# Side-chain swaps in a minibinder for a JmjC domain-containing protein

The target was a JmjC domain-containing protein from Alphaproteobacteria.

Target sequence: MARNAEAVLAKKTETALAKRDWLLNTRRQLSRLSRQTSGLPAYRTMSARQFLDHHYAAHRPALIREQMADWPALRLWSPDYLKRKVGHAPIQFQGGRDTAEDYERNKQAHVREMPFDDYIDLITREGAANDAYITAYNNALNVAALKPLEEDLGFFEEILTRDVEHPNGMMWIGPAGTFTPLHHDLTNNLLVQIVGRKRIVMVSPDEWPNLYNDRHVFSLIKDITAIDDGLEAANGIGAMAFDLEPGDALFIPIGWWHQVTALDFSVSITYTNFRWRNDFYASYPKG

Starting binder: MTLEEALKNKSTLFAFLDEQMQEFQKQGKDQDEVMDFLQDVMNAAKGNSPLLSVAENFYQSMIH

A model of the two together, with the target as the first chain:
Amino acid sequence: MARNAEAVLAKKTETALAKRDWLLNTRRQLSRLSRQTSGLPAYRTMSARQFLDHHYAAHRPALIREQMADWPALRLWSPDYLKRKVGHAPIQFQGGRDTAEDYERNKQAHVREMPFDDYIDLITREGAANDAYITAYNNALNVAALKPLEEDLGFFEEILTRDVEHPNGMMWIGPAGTFTPLHHDLTNNLLVQIVGRKRIVMVSPDEWPNLYNDRHVFSLIKDITAIDDGLEAANGIGAMAFDLEPGDALFIPIGWWHQVTALDFSVSITYTNFRWRNDFYASYPKG
Amino acid sequence: MTLEEALKNKSTLFAFLDEQMQEFQKQGKDQDEVMDFLQDVMNAAKGNSPLLSVAENFYQSMIH
Repeated sequence: MARNAEAVLAKKTETALAKRDWLLNTRRQLSRLSRQTSGLPAYRTMSARQFLDHHYAAHRPALIREQMADWPALRLWSPDYLKRKVGHAPIQFQGGRDTAEDYERNKQAHVREMPFDDYIDLITREGAANDAYITAYNNALNVAALKPLEEDLGFFEEILTRDVEHPNGMMWIGPAGTFTPLHHDLTNNLLVQIVGRKRIVMVSPDEWPNLYNDRHVFSLIKDITAIDDGLEAANGIGAMAFDLEPGDALFIPIGWWHQVTALDFSVSITYTNFRWRNDFYASYPKG
Repeated sequence: MTLEEALKNKSTLFAFLDEQMQEFQKQGKDQDEVMDFLQDVMNAAKGNSPLLSVAENFYQSMIH
């Protein structure tokens, strides 16, 4: 009796999940009927109302191309400028990433420390791809070291709030060739490109059944462009690919899959301090 | 310092997490365990936006 009851509940759960997958696939097919729902809309600037109504609440990505056009960082930031502003301050970074198979899941084993100016020299030399990568504002060293750069930043007054500890976001500084595997975020995210270019591949959460959320937020498919070349179209996976250039801000909605490749030495900032609720992650299942 | 004590304000939480990340590094802690720990912190900070923002920044750093 108990074993039969467990089998019935397992079957009911399997059926319920299959119906949920059917709904997601149906939504994907519907969204492909219109370019407005299947593409990446691009804007020069956006008001708070436009952003909230058409993107943040609507769960749709957006590219904003000119709202940061007057930021001093877009004109001033270069390897030499960054070294002058930050100097010899110690920073923490991830190193040896190109020699480790599953580095995105073993980041603590790759953490290293050196002076910032030496770090910039390391990542700007030829052949420094994916060997090193800095994350900012996740430890006291990087918060202190990168603070002088904040005076060169503007602010997205229409969509972000200053009522947080670090309103200028999380800064990412790395060489050409760094790669962040296919994943989703537990927050809505604004990715701002300041120096260099990054290639983004994004996939709607309606493809969730096809992307195999493995551990935490990562897909079993680490690079969707590297799976069997015929499988993307044959499996029905709809991906959009584009390059972020200096001055671009990309809204990546919570749950949207994405992967990122630095095409150049890059400085990017991610913001999660939106004016609207962004605290959904507390209930995300572990594992 | 306990997590409960650290949750008193965003400054204490930041200091606590910064120290914990360094301790995890010294231990060579499994990244899955670190991310599970950070999810526990975010759950404990639920309903408190300043605390959630601090914890979320550390979680984001494990992804990218």

Every structure here was computed, and every gain, loss or tie in binding is a prediction rather than a measurement.

## Q31E/D32T/D36S/K46Q

Predicted affinity held roughly steady with Q31E/D32T/D36S/K46Q, so the starting design remained the incumbent. In the binder's third helix, Glu31 kept hydrogen bonding to the target's backbone around Asn106, and Ser36 still touched the target's Lys286. Thr32 traded a salt bridge with the target's Arg215 for a hydrogen bond, while loop residue Gln46 left the target's Ala282 for Asp279. These exchanges may simply have balanced out.

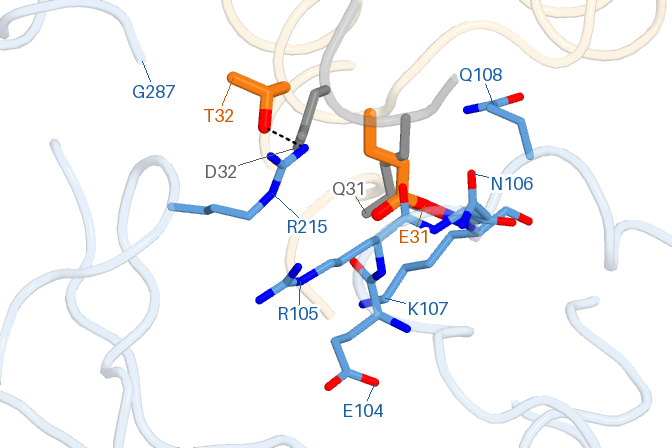
Q31E and D32T near the target's Arg105, Asn106, Lys107 and Arg215, with old side chains gray, new ones orange and target residues blue. Only one of the repeated predictions is pictured each time, with dashes for its possible hydrogen bonds; the text follows the consensus of the predictions, so the two can differ.

## Q25M/D32I

The Q25M/D32I variant was predicted to bind far more tightly and became the incumbent. The binder's Asp32 had made polar contacts with the target's Arg215 and His216. Ile32 nestled against both and reached Phe218, suggesting that this patch suited a hydrophobic side chain. In the second helix, Met25 lost glutamine's contact with the target's Val111 and only grazed Gln108 and Ala109. Isoleucine looked the likelier contributor, though neither swap was tried alone.

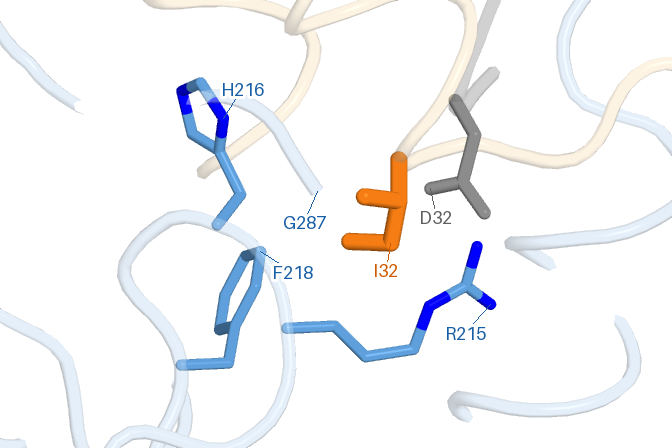
D32I beside the target's Arg215, His216 and Phe218.

## K10R/L52E/N57H/Q60L

With K10R/L52E/N57H/Q60L, predicted affinity fell, and the incumbent stayed. The binder's Arg10 preserved a salt bridge to the target's Glu165, but in the fourth helix Glu52 brought its negative charge near the target's Asp279. His57 gave up asparagine's hydrogen bond to the target's Asn138 backbone, and Leu60 lost touch with the target's Trp172. Repulsion or either lost contact could have been responsible.

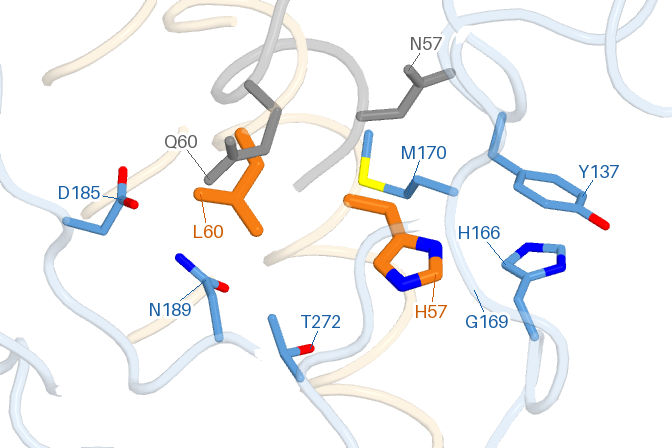
N57H and Q60L near the target's Tyr137, Gly169 and Met170.

## M25Q/E56N/Y59L/Q60M

The M25Q/E56N/Y59L/Q60M variant was predicted to bind far more weakly and was dropped. Restoring Gln25 recovered contact with the target's Val111, but the binder's fourth helix lost several attachments. Asn56 lacked glutamate's hydrogen bond to the target's Thr272, and Met60 missed Trp172. Tyr59 had leaned on the target's Leu186 and hydrogen bonded to His216, whereas leucine, shorter and without a hydroxyl, scarcely reached either.

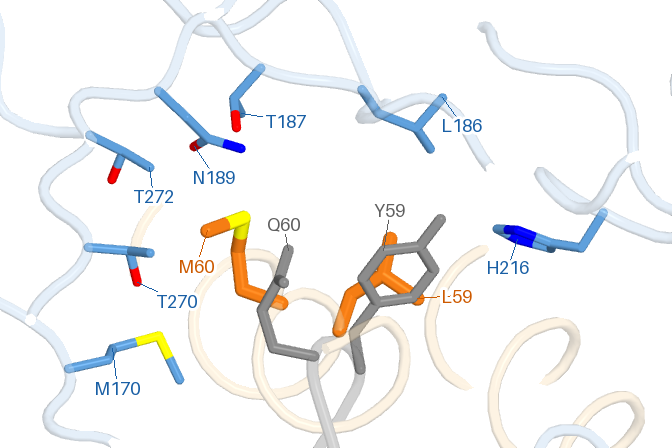
Q60M and Y59L with the target's Met170, Leu186, His216 and Thr272.

## D30T

D30T alone raised predicted affinity and was carried forward. Asp30, in the loop before the binder's third helix, had formed a salt bridge with the target's Arg215. Thr30 found no lasting partner, although nearby Ile32 gained contact with the target's Gly287. The contacts did not clearly explain the improvement, but the salt bridge was evidently dispensable.

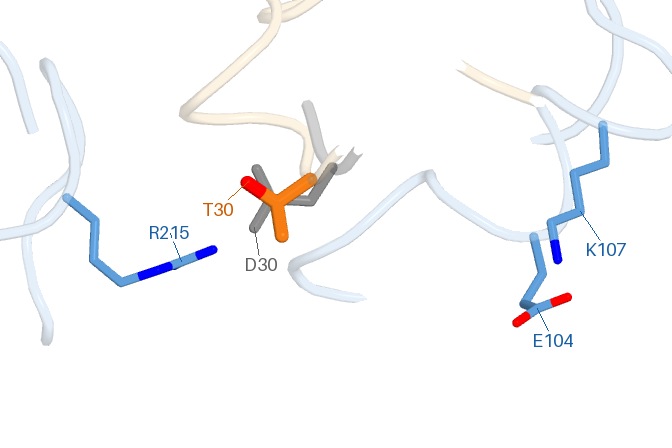
D30T near the target's Glu104, Lys107 and Arg215.

## E56Y

E56Y left predicted affinity about the same and was not adopted. The binder's Glu56 had touched the target's Met170 and hydrogen bonded to Thr272. Tyrosine instead lay against the target's Leu186, Thr187 and Tyr281, hydrogen bonding to the Leu186 backbone. The whole binder shifted, making and breaking contacts elsewhere, so the gains and losses plausibly cancelled.

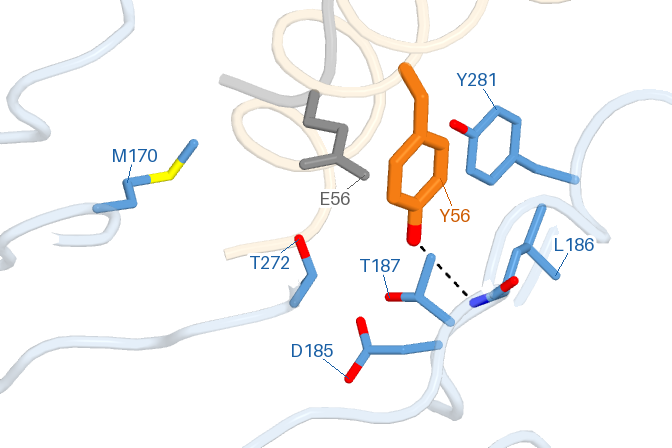
E56Y among the target's Leu186, Thr187, Thr272 and Tyr281.

## F14I/K29F/V54L/Q60N

Predicted affinity fell sharply with F14I/K29F/V54L/Q60N, leaving the incumbent in place. The binder's Ile14 still met the target's Asn139, and positions 29 and 54 had no persistent partners before or after. The clearest change was at position 60, where glutamine had rested on the target's Met170 and Trp172. Asparagine, one carbon shorter, lost the former and only brushed the latter, which may have contributed.

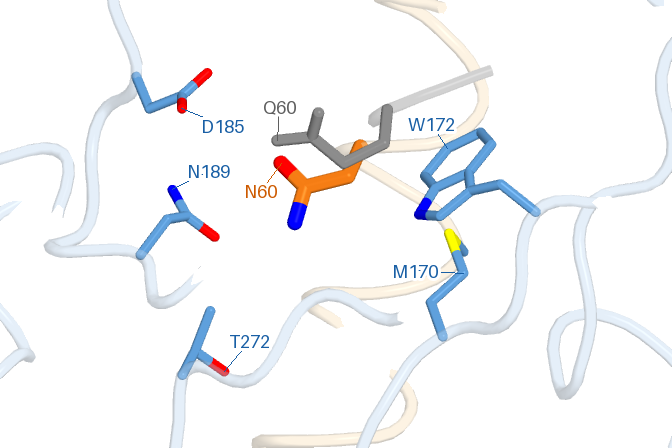
Q60N beside the target's Met170, Trp172 and Asn189.

## M21Q/D36N/P50L/N57L

For M21Q/D36N/P50L/N57L, the prediction was much weaker binding, and the variant was set aside. The binder's Gln21 gained contact with the target's Gln108, while Asn36 and Leu50 kept their predecessors' partners. Leu57 stayed against the target's Asn138 but lost Met170. Such modest changes did not account for so large a fall. Replacing Pro50 might also have disturbed the start of the binder's fourth helix.

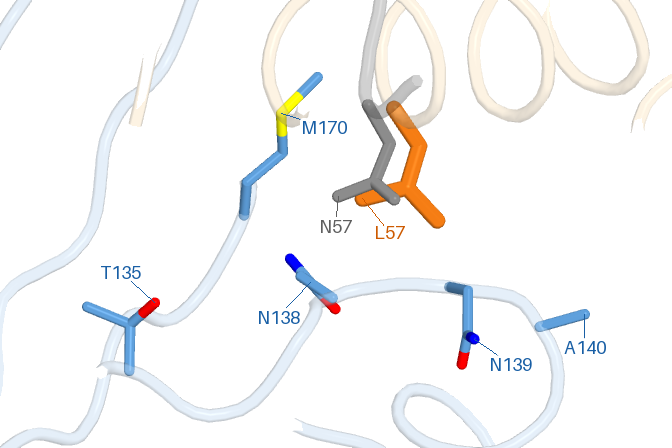
N57L near the target's Asn138 and Met170.

## M35Y/D40E/P50L/Q60N

M35Y/D40E/P50L/Q60N also lowered predicted affinity greatly, and the incumbent stood. In the binder's third helix, Tyr35 retained contact with the target's His216 and Phe218, and Glu40 retained the salt bridge to Lys286. Neighboring Ile32, however, lost the target's His216 and Gly287, perhaps crowded by the new ring. Leu50 slipped off the target's Glu165, and Asn60 again fell short of Met170.

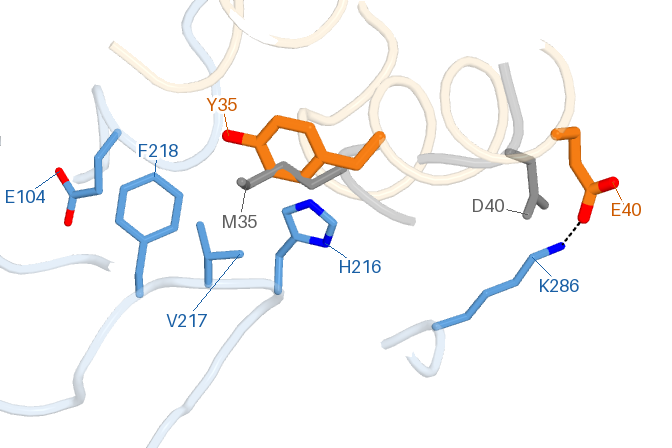
M35Y and D40E with the target's His216, Phe218 and Lys286.

## Q39E/N43K

The Q39E/N43K pair was predicted to bind far more weakly and was discarded. From the binder's third helix, Gln39 had hydrogen bonded to the backbone of the target's Tyr281 and Tyr284. Glutamate, which cannot donate such bonds when charged, turned toward the target's His216 and Gly287. Lys43 lost asparagine's snug fit against the target's Tyr281 and Ala282. Neutral amides seemed better suited to this stretch.

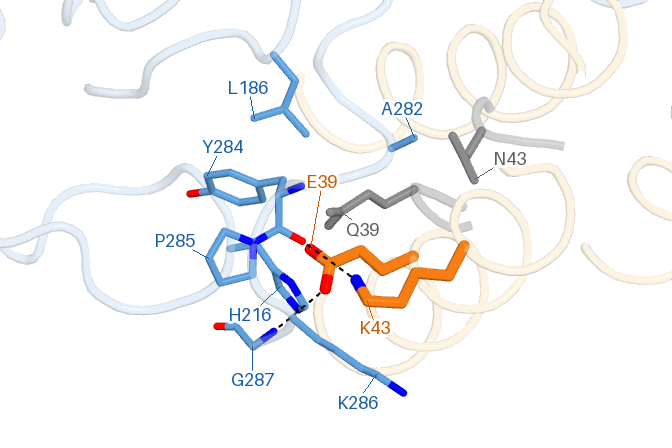
Q39E and N43K near the target's His216, Ala282, Tyr284 and Lys286.

## M25Q/I32S/P50K/V54Q

Predicted affinity dropped steeply for M25Q/I32S/P50K/V54Q, so none of these swaps was kept. The binder's Ile32 had covered the target's Arg215, His216, Phe218 and Gly287, but the small, polar serine touched only Arg215. Gln25 met the target's Ala109, Lys50 stayed by Glu165, and Gln54 had no regular partner. The binder's Gln60 also lost the target's Met170 and Trp172. The result fitted a need for hydrophobic bulk at position 32, without isolating it.

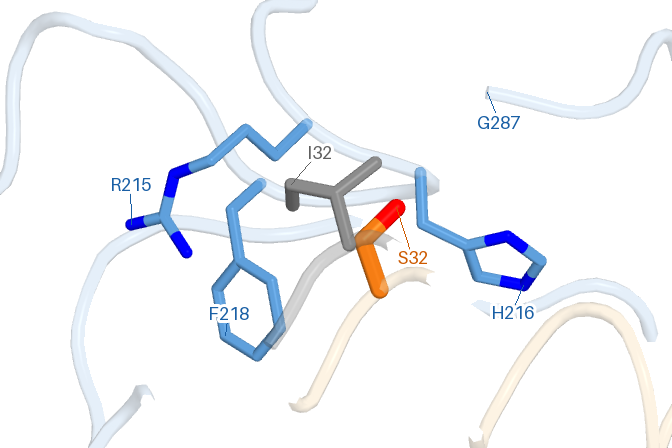
I32S beside the target's Arg215, His216, Phe218 and Gly287.

## G28Y/D36W

With G28Y/D36W, the binder was predicted to bind much more weakly, and the incumbent remained. Tyr28, replacing a loop glycine, gained contact with the target's Asn106. Trp36 spread over the target's His216, Lys286 and Gly287 but lost aspartate's hydrogen bond to the Gly287 backbone. The binder's Ile32 and Gln39 each shed contact too. The rings may have crowded their neighbors, or the loop may have needed glycine's flexibility.

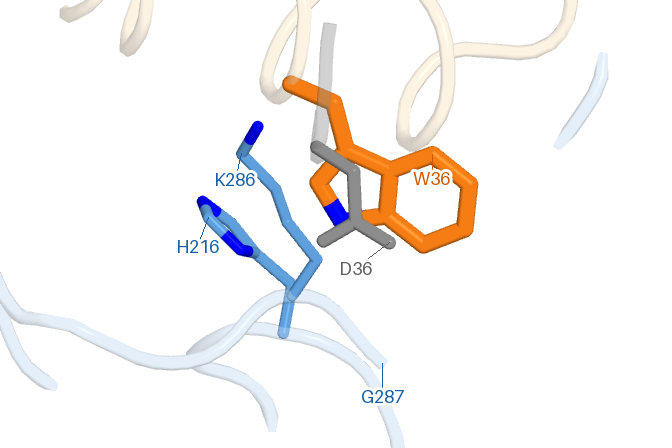
D36W next to the target's His216, Lys286 and Gly287.

## S61V

On its own, S61V lowered predicted affinity and was not retained. Near the end of the binder's fourth helix, serine had only skimmed the target's Gln94, Thr135 and Trp172. Valine settled against Thr135, and its backbone hydrogen bonded to the target's Lys107, while the binder's Lys46 lost the target's Tyr281. These contacts offered no clear reason for the decline.

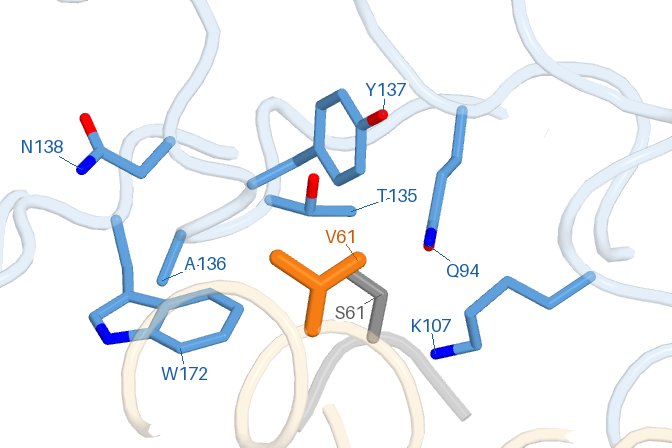
S61V near the target's Gln94, Lys107, Thr135 and Trp172.

## S53K/E56Y/Q60F/S61V

Predicted affinity rose with S53K/E56Y/Q60F/S61V, and this variant became the incumbent. All the swaps lay in the binder's fourth helix, and the binder shifted position. Phe60 kept glutamine's contacts with the target's Met170 and Trp172 and extended to Asp185, Asn189 and Thr270, as though its ring filled the site better. Val61 met the target's Thr135, Asn138 and Met170. Tyr56 again lay against the target's Leu186, Thr187 and Tyr281, while Lys53, replacing a scarcely engaged serine, took over the hydrogen bond to Thr272.

Alone, E56Y had been neutral and S61V unfavorable. The gain therefore probably came from Phe60, Lys53 or the way the swaps fitted together.

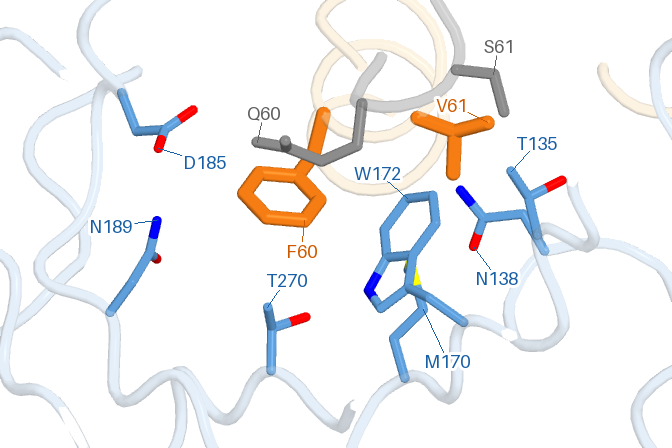
Q60F and S61V among the target's Thr135, Asn138, Met170, Trp172 and Asn189.

## N57S/F58L/Y59S/F60I

The N57S/F58L/Y59S/F60I variant was predicted to bind far more weakly and was not carried forward. The binder's Ile60 kept the target's Met170 and Trp172 but lost Asp185, Asn189 and Thr270. Ser59 surrendered tyrosine's hold on the target's Leu186 and His216. Positions 57 and 58, previously unengaged, now grazed the target's Met170 and touched Tyr137, respectively, which apparently could not make up for the missing rings.

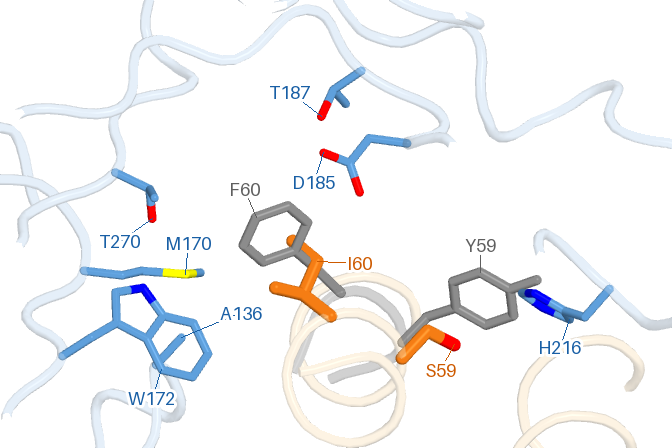
F60I and Y59S with the target's Met170, Trp172, Asp185 and His216.

## What the predictions favor

The best design carried Q25M/D30T/D32I/S53K/E56Y/Q60F/S61V and was predicted to bind far more tightly than the starting binder, with a confidently modelled interface.

Final binder: MTLEEALKNKSTLFAFLDEQMQEFMKQGKTQIEVMDFLQDVMNAAKGNSPLLKVAYNFYFVMIH

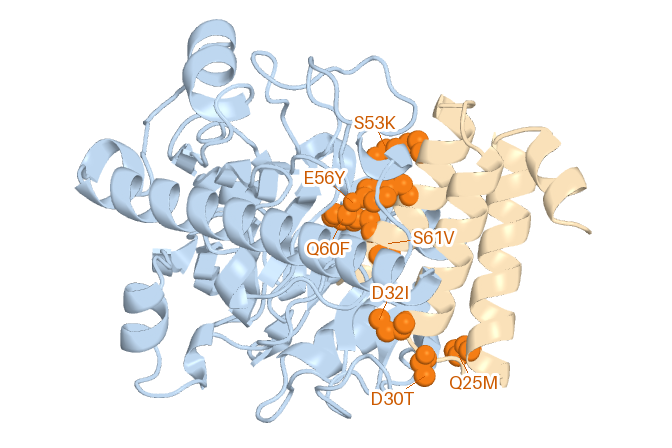
The final complex, with the target pale blue, the binder pale orange and side chains that differ from the start as orange spheres.

The binder's third and fourth helices carried most of the interface, though the evidence for individual positions came mainly from grouped swaps. In the third helix, the predictions favored hydrophobic Ile32 and Met35 against the target's His216 and Phe218, a neutral amide at 39, and an acid at 40 facing the target's Lys286. In the preceding loop, threonine beat aspartate at 30.

In the fourth helix, they favored Tyr59 against the target's Leu186 and His216, and Phe60 against Met170 and Trp172. Lys53, Tyr56 and Val61 accompanied that phenylalanine, but the latter two brought no benefit singly. The binder's unchanged Ile63 and His64 continued the interface at the target's His183.

The predictions argued against small side chains at binder positions 32, 59 and 60, an acid at 52 near the target's Asp279, new charges at 39 and 43 together, and paired bulky rings at 28 and 36. Every variant that replaced Pro50 also fared poorly, so it appeared safest left alone.